# A nanobody against an Actinomycetota glutaredoxin family protein

Let's begin with a tryptophan. It sat in a loop of our target, a glutaredoxin family protein from Actinomycetota, offering its broad ring to an approaching nanobody. Every structure here was modeled, so every effect on binding is a prediction rather than a measurement.

The target: MGDGAAPRDADARRRLRPRRAAGRGGDRHAGHLPVAEVVLYHAEGCHLCERARGVVAGLRGELGFELREVDITGDPALEAEYRQWLPVVEIDGRRRFTYYVQPDAFRRAVAQAGR

The starting nanobody: EVQLVESGGGLVQAGDSLRLSCTASGRTSDIVLVAWFRQAPGKEREFVSVILMDDGITDYADSVRGRFSISADSAKNTVYLQMNSLKPEDTAVYYCAVPREPPSGFSFDPPEGFHWGQGTQVTVSS

In silico complex, binder last:
């Protein structure tokens, strides 16, 4: 009696084949890799946000992720959600960092998100 | 596991100063930041200040900027919150907090992603 297929780690790992636009046809070519999507939430006058931007933007070339920066200043919904935790870094829609982005931890988080 | 103990709270008059301490024990070598939050009666816990442990960079909520100062004494595993020019609206229980795990390998959503201290009461009378 052999082990059946083990369940995937739901927390830390994803298959490297998530499609960027769900529901599109299955015309993936060999050589295309899933690209992690990184969102940095920030606000005017936020010192920690500037530091986090430096780390994240500085690693974009090495890691090949898409980066979107969202200024929450003056948006009531974004202020309510993010102000107390800035900067907030989400990777593929999951909140991974608040306040401080350690470069090595970020590398690992981006690598794990692409799976 | 890390344990956090706040101290230094008390009853003071408007305009006074207090210094809060947050002393960490247990597994402290992975602490990358320390944050202060506060919770006034009937309100949600709100951010006050944070310090990054590797380079000492700090930030503050707008309501306390210029009046409060956060600092660290790594030799004592202690972070301080110096609170000057206190106002009645600063009345709250003050908590220190640190991330539970490095942000890698797991989803990390505050406040569940933090270890919290027990809190210390600060009361500012007019």
């Amino acid at each position: 009696m052999g082990d059946g297929a083990a369940p995937r780690d739901a927390d830390a790992r994803r298959r490297l084949r998530p499609r960027r636009a769900a529901g599109r046809g299955g015309d993936r070519h060999a050589g295309h890799l899933p690209v992690a999507e990184v969102v940095l939430y920030h606000a005017e006058g936020c010192h920690l946000c500037e530091r986090a931007r430096g780390v994240v933007a500085g690693l974009r070339g090495e890691l090949g992720f898409e980066l979107r920066e969202v200024d929450i200043t003056g948006d009531p919904a974004l202020e309510a959600e993010y102000r107390q935790w800035l900067p907030v870094v989400e990777i593929d829609g999951r909140r991974r960092f608040t306040y401080y982005v350690q470069p090595d931890a970020f590398r690992r988080a981006v690598a794990q998100a692409g799976r | 596991e890390v344990q956090l103990v706040e101290s230094g709270g008390g009853l003071v008059q408007a305009g006074d100063s207090l210094r809060l301490s947050c002393t960490a024990s247990g597994r402290t070598s992975d602490i990358v930041l320390v944050a202060w939050f506060r919770q006034a009666p009937g309100k949600e816990r709100e951010f006050v200040s944070v310090i990054l442990m590797d380079d000492g960079i700090t930030d503050y909520a707008d309501s306390v900027r210029g009046r409060f100062s956060i600092s660290a004494d790594s030799a004592k595993n202690t972070v301080y919150l110096q609170m000057n020019s206190l106002k009645p609206e600063d009345t709250a229980v003050y908590y220190c907090a640190v991330p539970r795990e490095p942000p890698s390998g797991f989803s990390f959503d505050p406040p569940e992603g933090f270890h919290w201290g027990q809190g210390t009461q600060v009361t500012v009378s007019s």

Numbering runs sequentially along each chain, without an antibody scheme. That tryptophan, the target's Trp85, met the nanobody's framework Phe37 and CDR3 residues Pro110, Pro111 and Phe114. CDR3 also ran along a target strand from Arg95 to Thr98, while CDR2 faced the target's helical Leu48 and Arg51 and its loop residues Tyr99 and Tyr100. Each round mutated the best design so far and was judged against it.

## 1. Asp54 to Glu, Pro110 to Arg

This pair came out far behind in the prediction. Asp54 had formed a salt bridge with the target's Arg51 and a hydrogen bond to its Tyr100, while Pro110 had nestled against the target's Trp85, Arg95 and Thr98. The variant could not be placed reliably, leaving no new contacts to inspect.

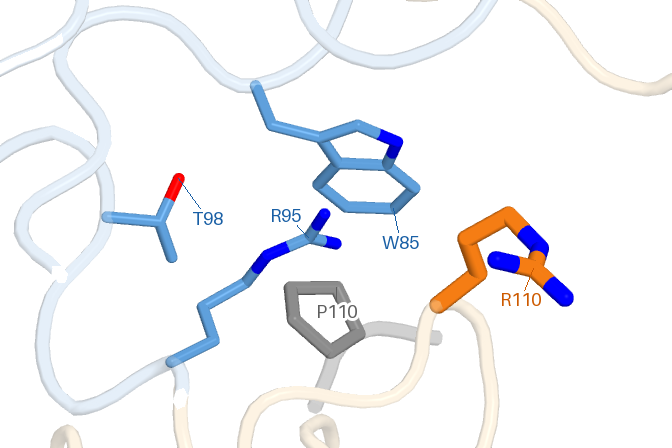
Pro110 to Arg, overlaid on the earlier pose, with the old side chain gray, the new one orange, and target Trp85, Arg95 and Thr98 blue. In every panel, a dashed line is a polar contact in that particular model; the description keeps to bonds found in a majority of the models.

## 2. Phe106 to Ser, Pro110 to Arg

The result was a far poorer predicted binder, again without a dependable placement. Phe106 had only grazed the target's Arg96, so suspicion fell on the mutation shared with the previous round.

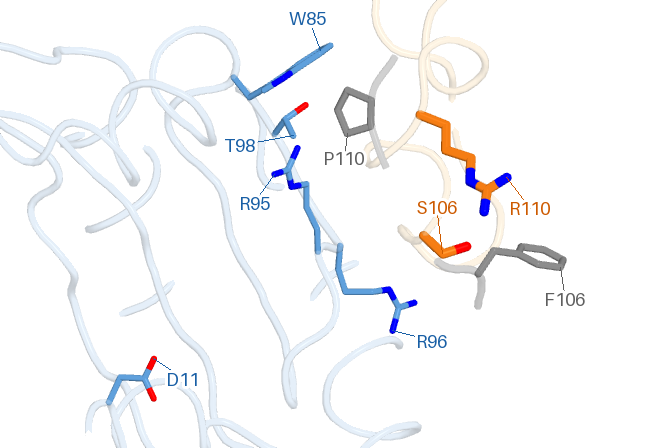
Pro110 to Arg and Phe106 to Ser, with target Trp85, Arg95, Arg96 and Thr98.

## 3. Pro110 to Arg, Glu112 to Pro

By the score, this combination was far inferior. The nanobody moved, and Arg110 merely brushed the target's Arg95. Position 112, previously without a stable partner, skimmed the target's Arg96 and Phe97. Pro111 gained the target's Arg95, but Asp54 lost its bond to Tyr100 and Phe114 left Thr98.

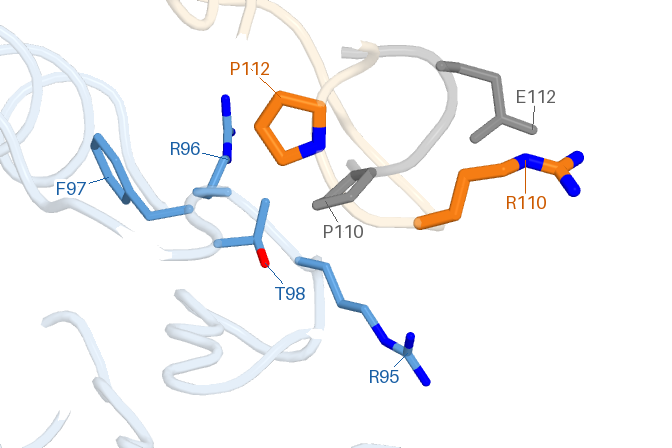
Pro110 to Arg and Glu112 to Pro, with the old binder overlaid on the new pose, near target Arg95 to Thr98.

## 4. Ser104 to Leu, Pro110 to Arg

Together these were predicted to be very harmful. Ser104 had rested against the target's Ala105; in the altered pose, leucine just reached the target's Arg108, and Arg110 had no lasting partner. The nanobody's Asp54, Pro111 and Phe114 also lost their respective links to Tyr100, Trp85 and Thr98.

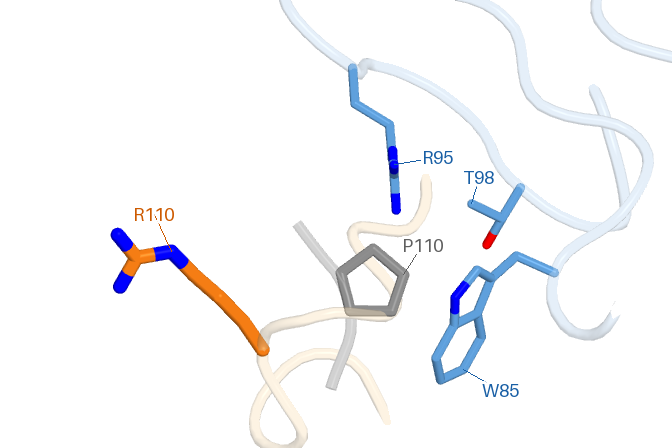
Pro110 to Arg, with target Trp85, Arg95 and Thr98.

## 5. Asp109 to Gly

This mutation came out behind in the prediction. Both residues only grazed the target's Arg95, yet the nanobody repositioned and Asp54 lost its bond to the target's Tyr100. Glycine may have loosened CDR3, or removed a useful negative charge near that arginine.

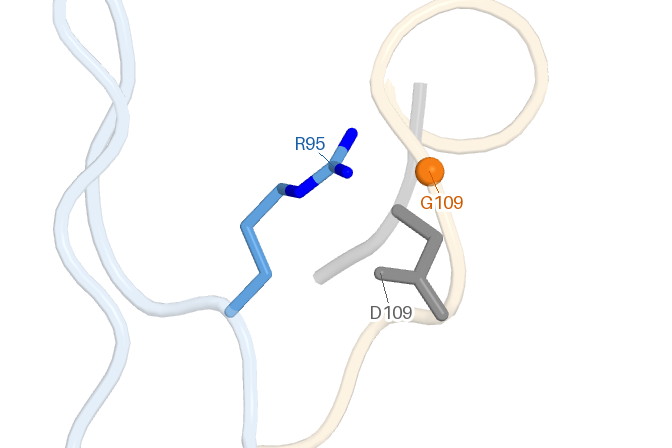
Asp109 to Gly, beside target Arg95.

## 6. Asp54 to Glu, Ser104 to Leu

Here the variant was a better predicted binder, and both mutations were carried forward. In a new pose, Glu54 kept the hydrogen bond to the target's Tyr100 but lacked the Arg51 salt bridge, and Leu104 found no regular partner in place of Ala105. Val50 also left the target's Leu48, and Pro111 left its Trp85. These losses do not explain the gain, and neither mutation can claim it alone.

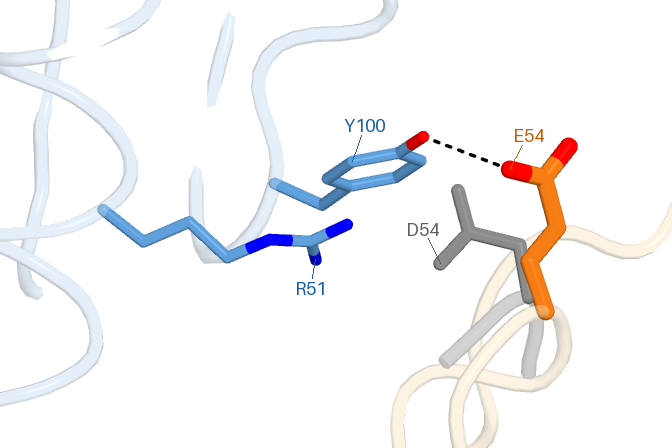
Asp54 to Glu, with target Arg51 and Tyr100.

## 7. Leu52 to Arg, Pro110 to Phe

The prediction put this pair far behind, with no trustworthy complex. Leu52 had lain among the target's Leu48, Arg51 and Tyr100, and Pro110 against its Trp85. A positive charge near Arg51, or a bulky ring replacing proline, could each have been responsible.

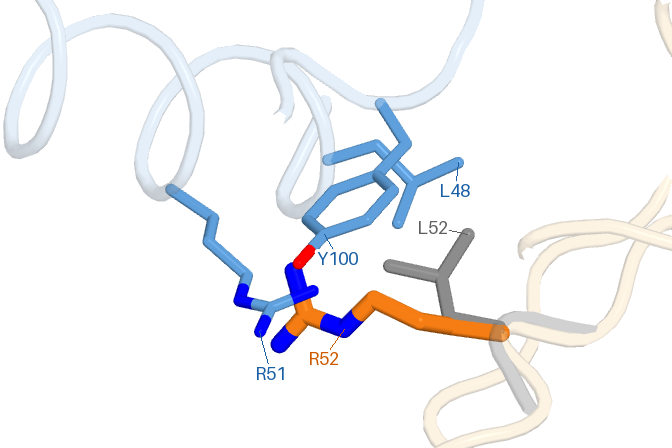
Leu52 to Arg, overlaid on the earlier pose, with target Leu48, Arg51 and Tyr100.

## 8. Pro110 to Arg

On its own, this mutation was far inferior by the score. Proline had leaned on the target's Trp85; with arginine, no convincing pose emerged. Since phenylalanine had also appeared in a losing variant, charge may not be the whole story. Proline's compact ring probably both fitted the tryptophan and braced CDR3.

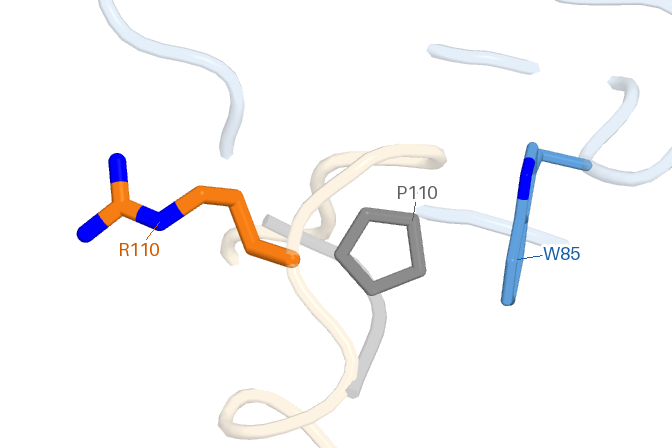
Pro110 to Arg, overlaid on the earlier pose, beside target Trp85.

## 9. Glu54 to Lys, Ser107 to Arg

These made a poorer predicted binder. Lys54 lost the hydrogen bond to the target's Tyr100, and Arg107 only skimmed the target's Arg94 and Arg95, much as serine had skimmed Arg95. The nanobody moved, and Phe106 left the target's Arg96. Both mutations added positive charge near target arginines, a plausible liability.

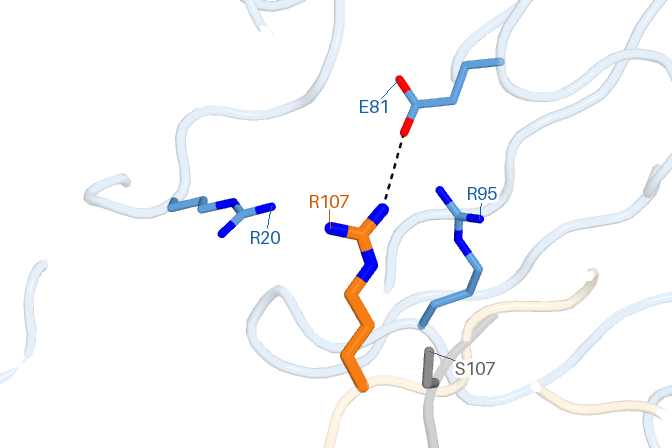
Ser107 to Arg, with target Arg20, Glu81 and Arg95.

## 10. Glu112 to Pro

This change was predicted to be very harmful. Unlike the unengaged glutamate, the proline settled against the target's Trp85, but in the rearranged complex Pro110 lost that tryptophan and Phe106 lost the target's Arg96. The extra proline may have bent CDR3 out of register.

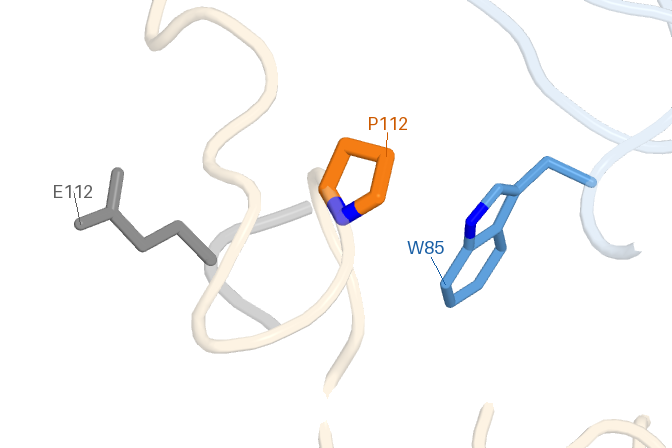
Glu112 to Pro, with the old binder overlaid on the new pose, beside target Trp85.

## 11. Ser107 to Arg

Alone, this mutation came out far behind in the prediction. Serine had brushed the target's Arg95; arginine brushed both Arg95 and Arg96. As the pose changed, Glu54 gained a salt bridge with the target's Arg51, but Phe114 left its Trp85. Charge repulsion is plausible, though the contacts do not explain why adding Lys54 had been less damaging.

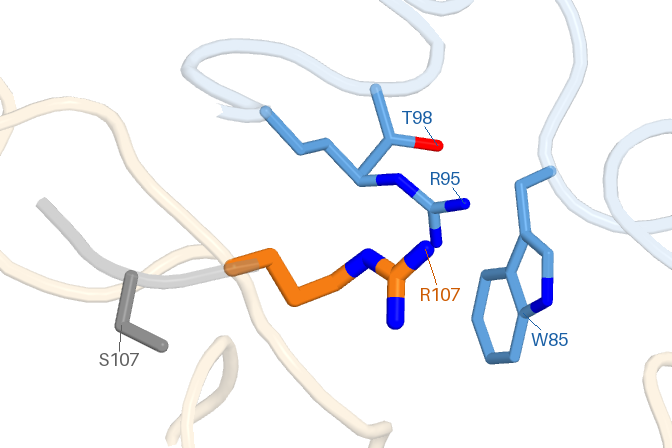
Ser107 to Arg, with the old binder overlaid on the new pose, near target Trp85, Arg95 and Thr98.

## 12. Phe106 to Ser, Phe108 to Asn

This pair was superior by the score, and both mutations were kept. Phe106 had lain against the target's Arg95 and Arg96, and Phe108 against its Val88, Arg95 and Thr98. Now Ser106 grazed the target's Arg94, while Asn108 hydrogen-bonded to the backbone of its Gly93 and Arg95.

Nearby, Pro103 gained the target's Arg96 and Phe97, and Leu104's backbone bonded to Arg96, although Leu52 left Leu48. Smaller polar residues may have let CDR3 follow the strand more closely, but the credit belongs to the pair.

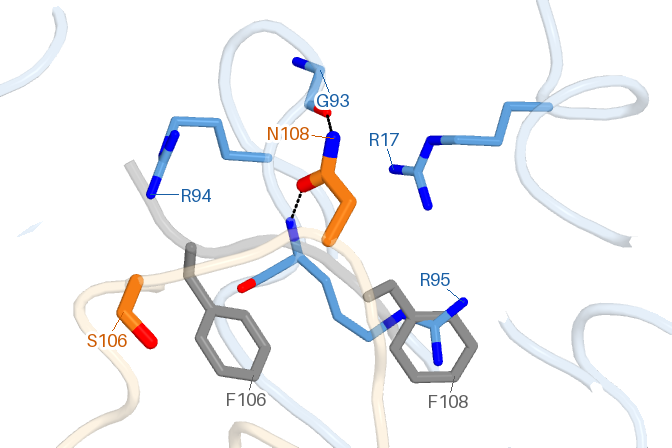
Phe108 to Asn and Phe106 to Ser, with the old binder overlaid on the new pose, near target Gly93, Arg94 and Arg95.

## 13. Ser107 to His, Asn108 to Arg

The variant was a poorer predicted binder. Position 107 exchanged a glancing contact with the target's Arg94 for one with Arg95. Arg108 still bonded to the target's backbone at Gly93, but no longer at Arg95. Leu52 regained the target's Leu48 and Glu54 bridged to its Arg51, evidently without compensating.

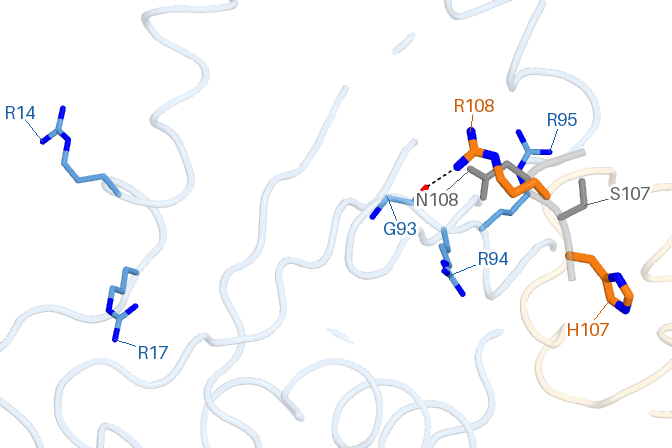
Asn108 to Arg and Ser107 to His, near target Gly93, Arg94 and Arg95.

## 14. Leu52 to Trp, Asp55 to Ala

Predicted to be very harmful, this combination yielded no reliable complex. Leu52 had touched the target's Tyr100, and Asp55 had formed a salt bridge with its Arg51. Crowding by tryptophan, loss of the charge pair, or both could account for it.

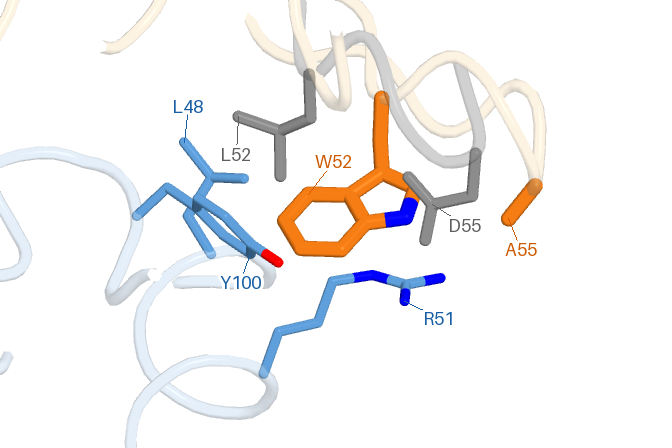
Leu52 to Trp and Asp55 to Ala, with target Leu48, Arg51 and Tyr100.

## 15. Pro103 to Ala

This mutation came out ahead in the prediction and was carried forward. Proline had contacted the target's Arg96 and Phe97; alanine kept only Phe97, while neighboring Leu104 gained the target's Arg95. Releasing proline's constraint perhaps helped this stretch settle along the strand.

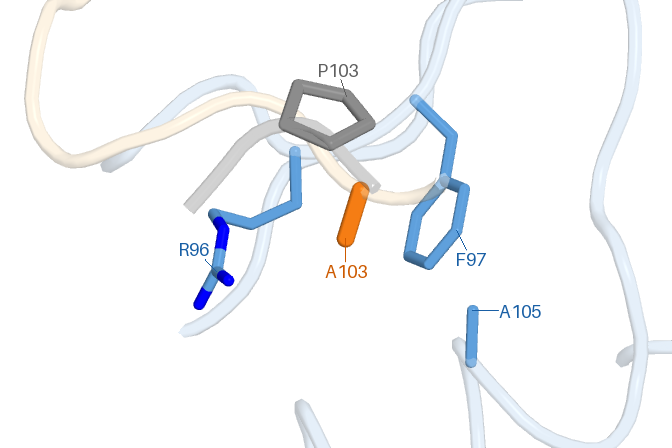
Pro103 to Ala, with target Arg96, Phe97 and Ala105.

## 16. Phe114 to Ile

By the score, isoleucine was far inferior, and the nanobody could not be placed with confidence. Phe114 had spanned the target's Trp85, Thr98 and Tyr99. A smaller, branched side chain probably could not replace a flat ring among those aromatics.

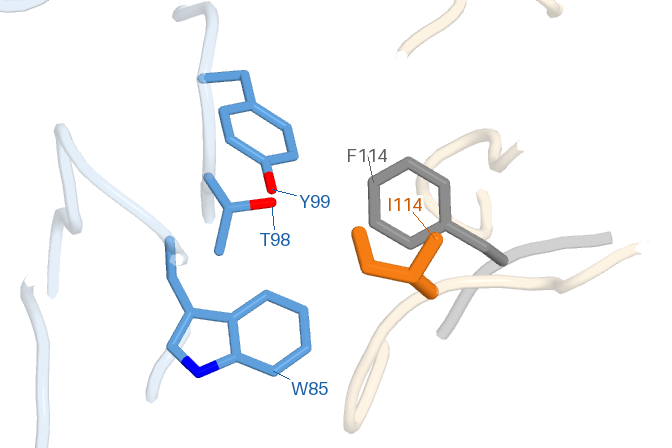
Phe114 to Ile, with target Trp85, Thr98 and Tyr99.

## What this target wants

The overall best came from round 15, combining Asp54 to Glu, Pro103 to Ala, Ser104 to Leu, Phe106 to Ser and Phe108 to Asn. It was a far better predicted binder than the start, with a confidently modeled interface.

Its sequence: EVQLVESGGGLVQAGDSLRLSCTASGRTSDIVLVAWFRQAPGKEREFVSVILMEDGITDYADSVRGRFSISADSAKNTVYLQMNSLKPEDTAVYYCAVPREPALGSSNDPPEGFHWGQGTQVTVSS

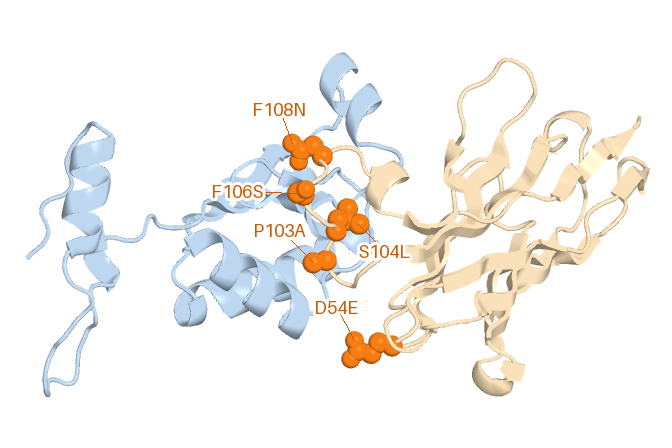
The final complex, with the target pale blue, the nanobody pale orange, and side chains differing from the start as orange spheres.

So what did the predictions favor? Around the target's Trp85, they favored proline at nanobody position 110 and an aromatic ring at 114, accompanied by Phe37, Pro111 and Trp116, which were never varied. Along the target's Arg94 to Phe97, they favored alanine at 103 and the small polar pair Ser106 and Asn108, with the backbones of Leu104 and Ser106 supplying hydrogen bonds.

In CDR2, the favored design kept Leu52 and Glu54 against the target's Tyr100 and acidic Asp55 opposite its Arg51, though these were tested only in paired mutations.

The predictions discouraged arginine at 107 or 110, near the target's arginine-rich strand, along with glycine at 109, proline at 112 and isoleucine at 114. They favored a CDR3 that followed the strand through backbone hydrogen bonds while keeping its rings against the target's tryptophan.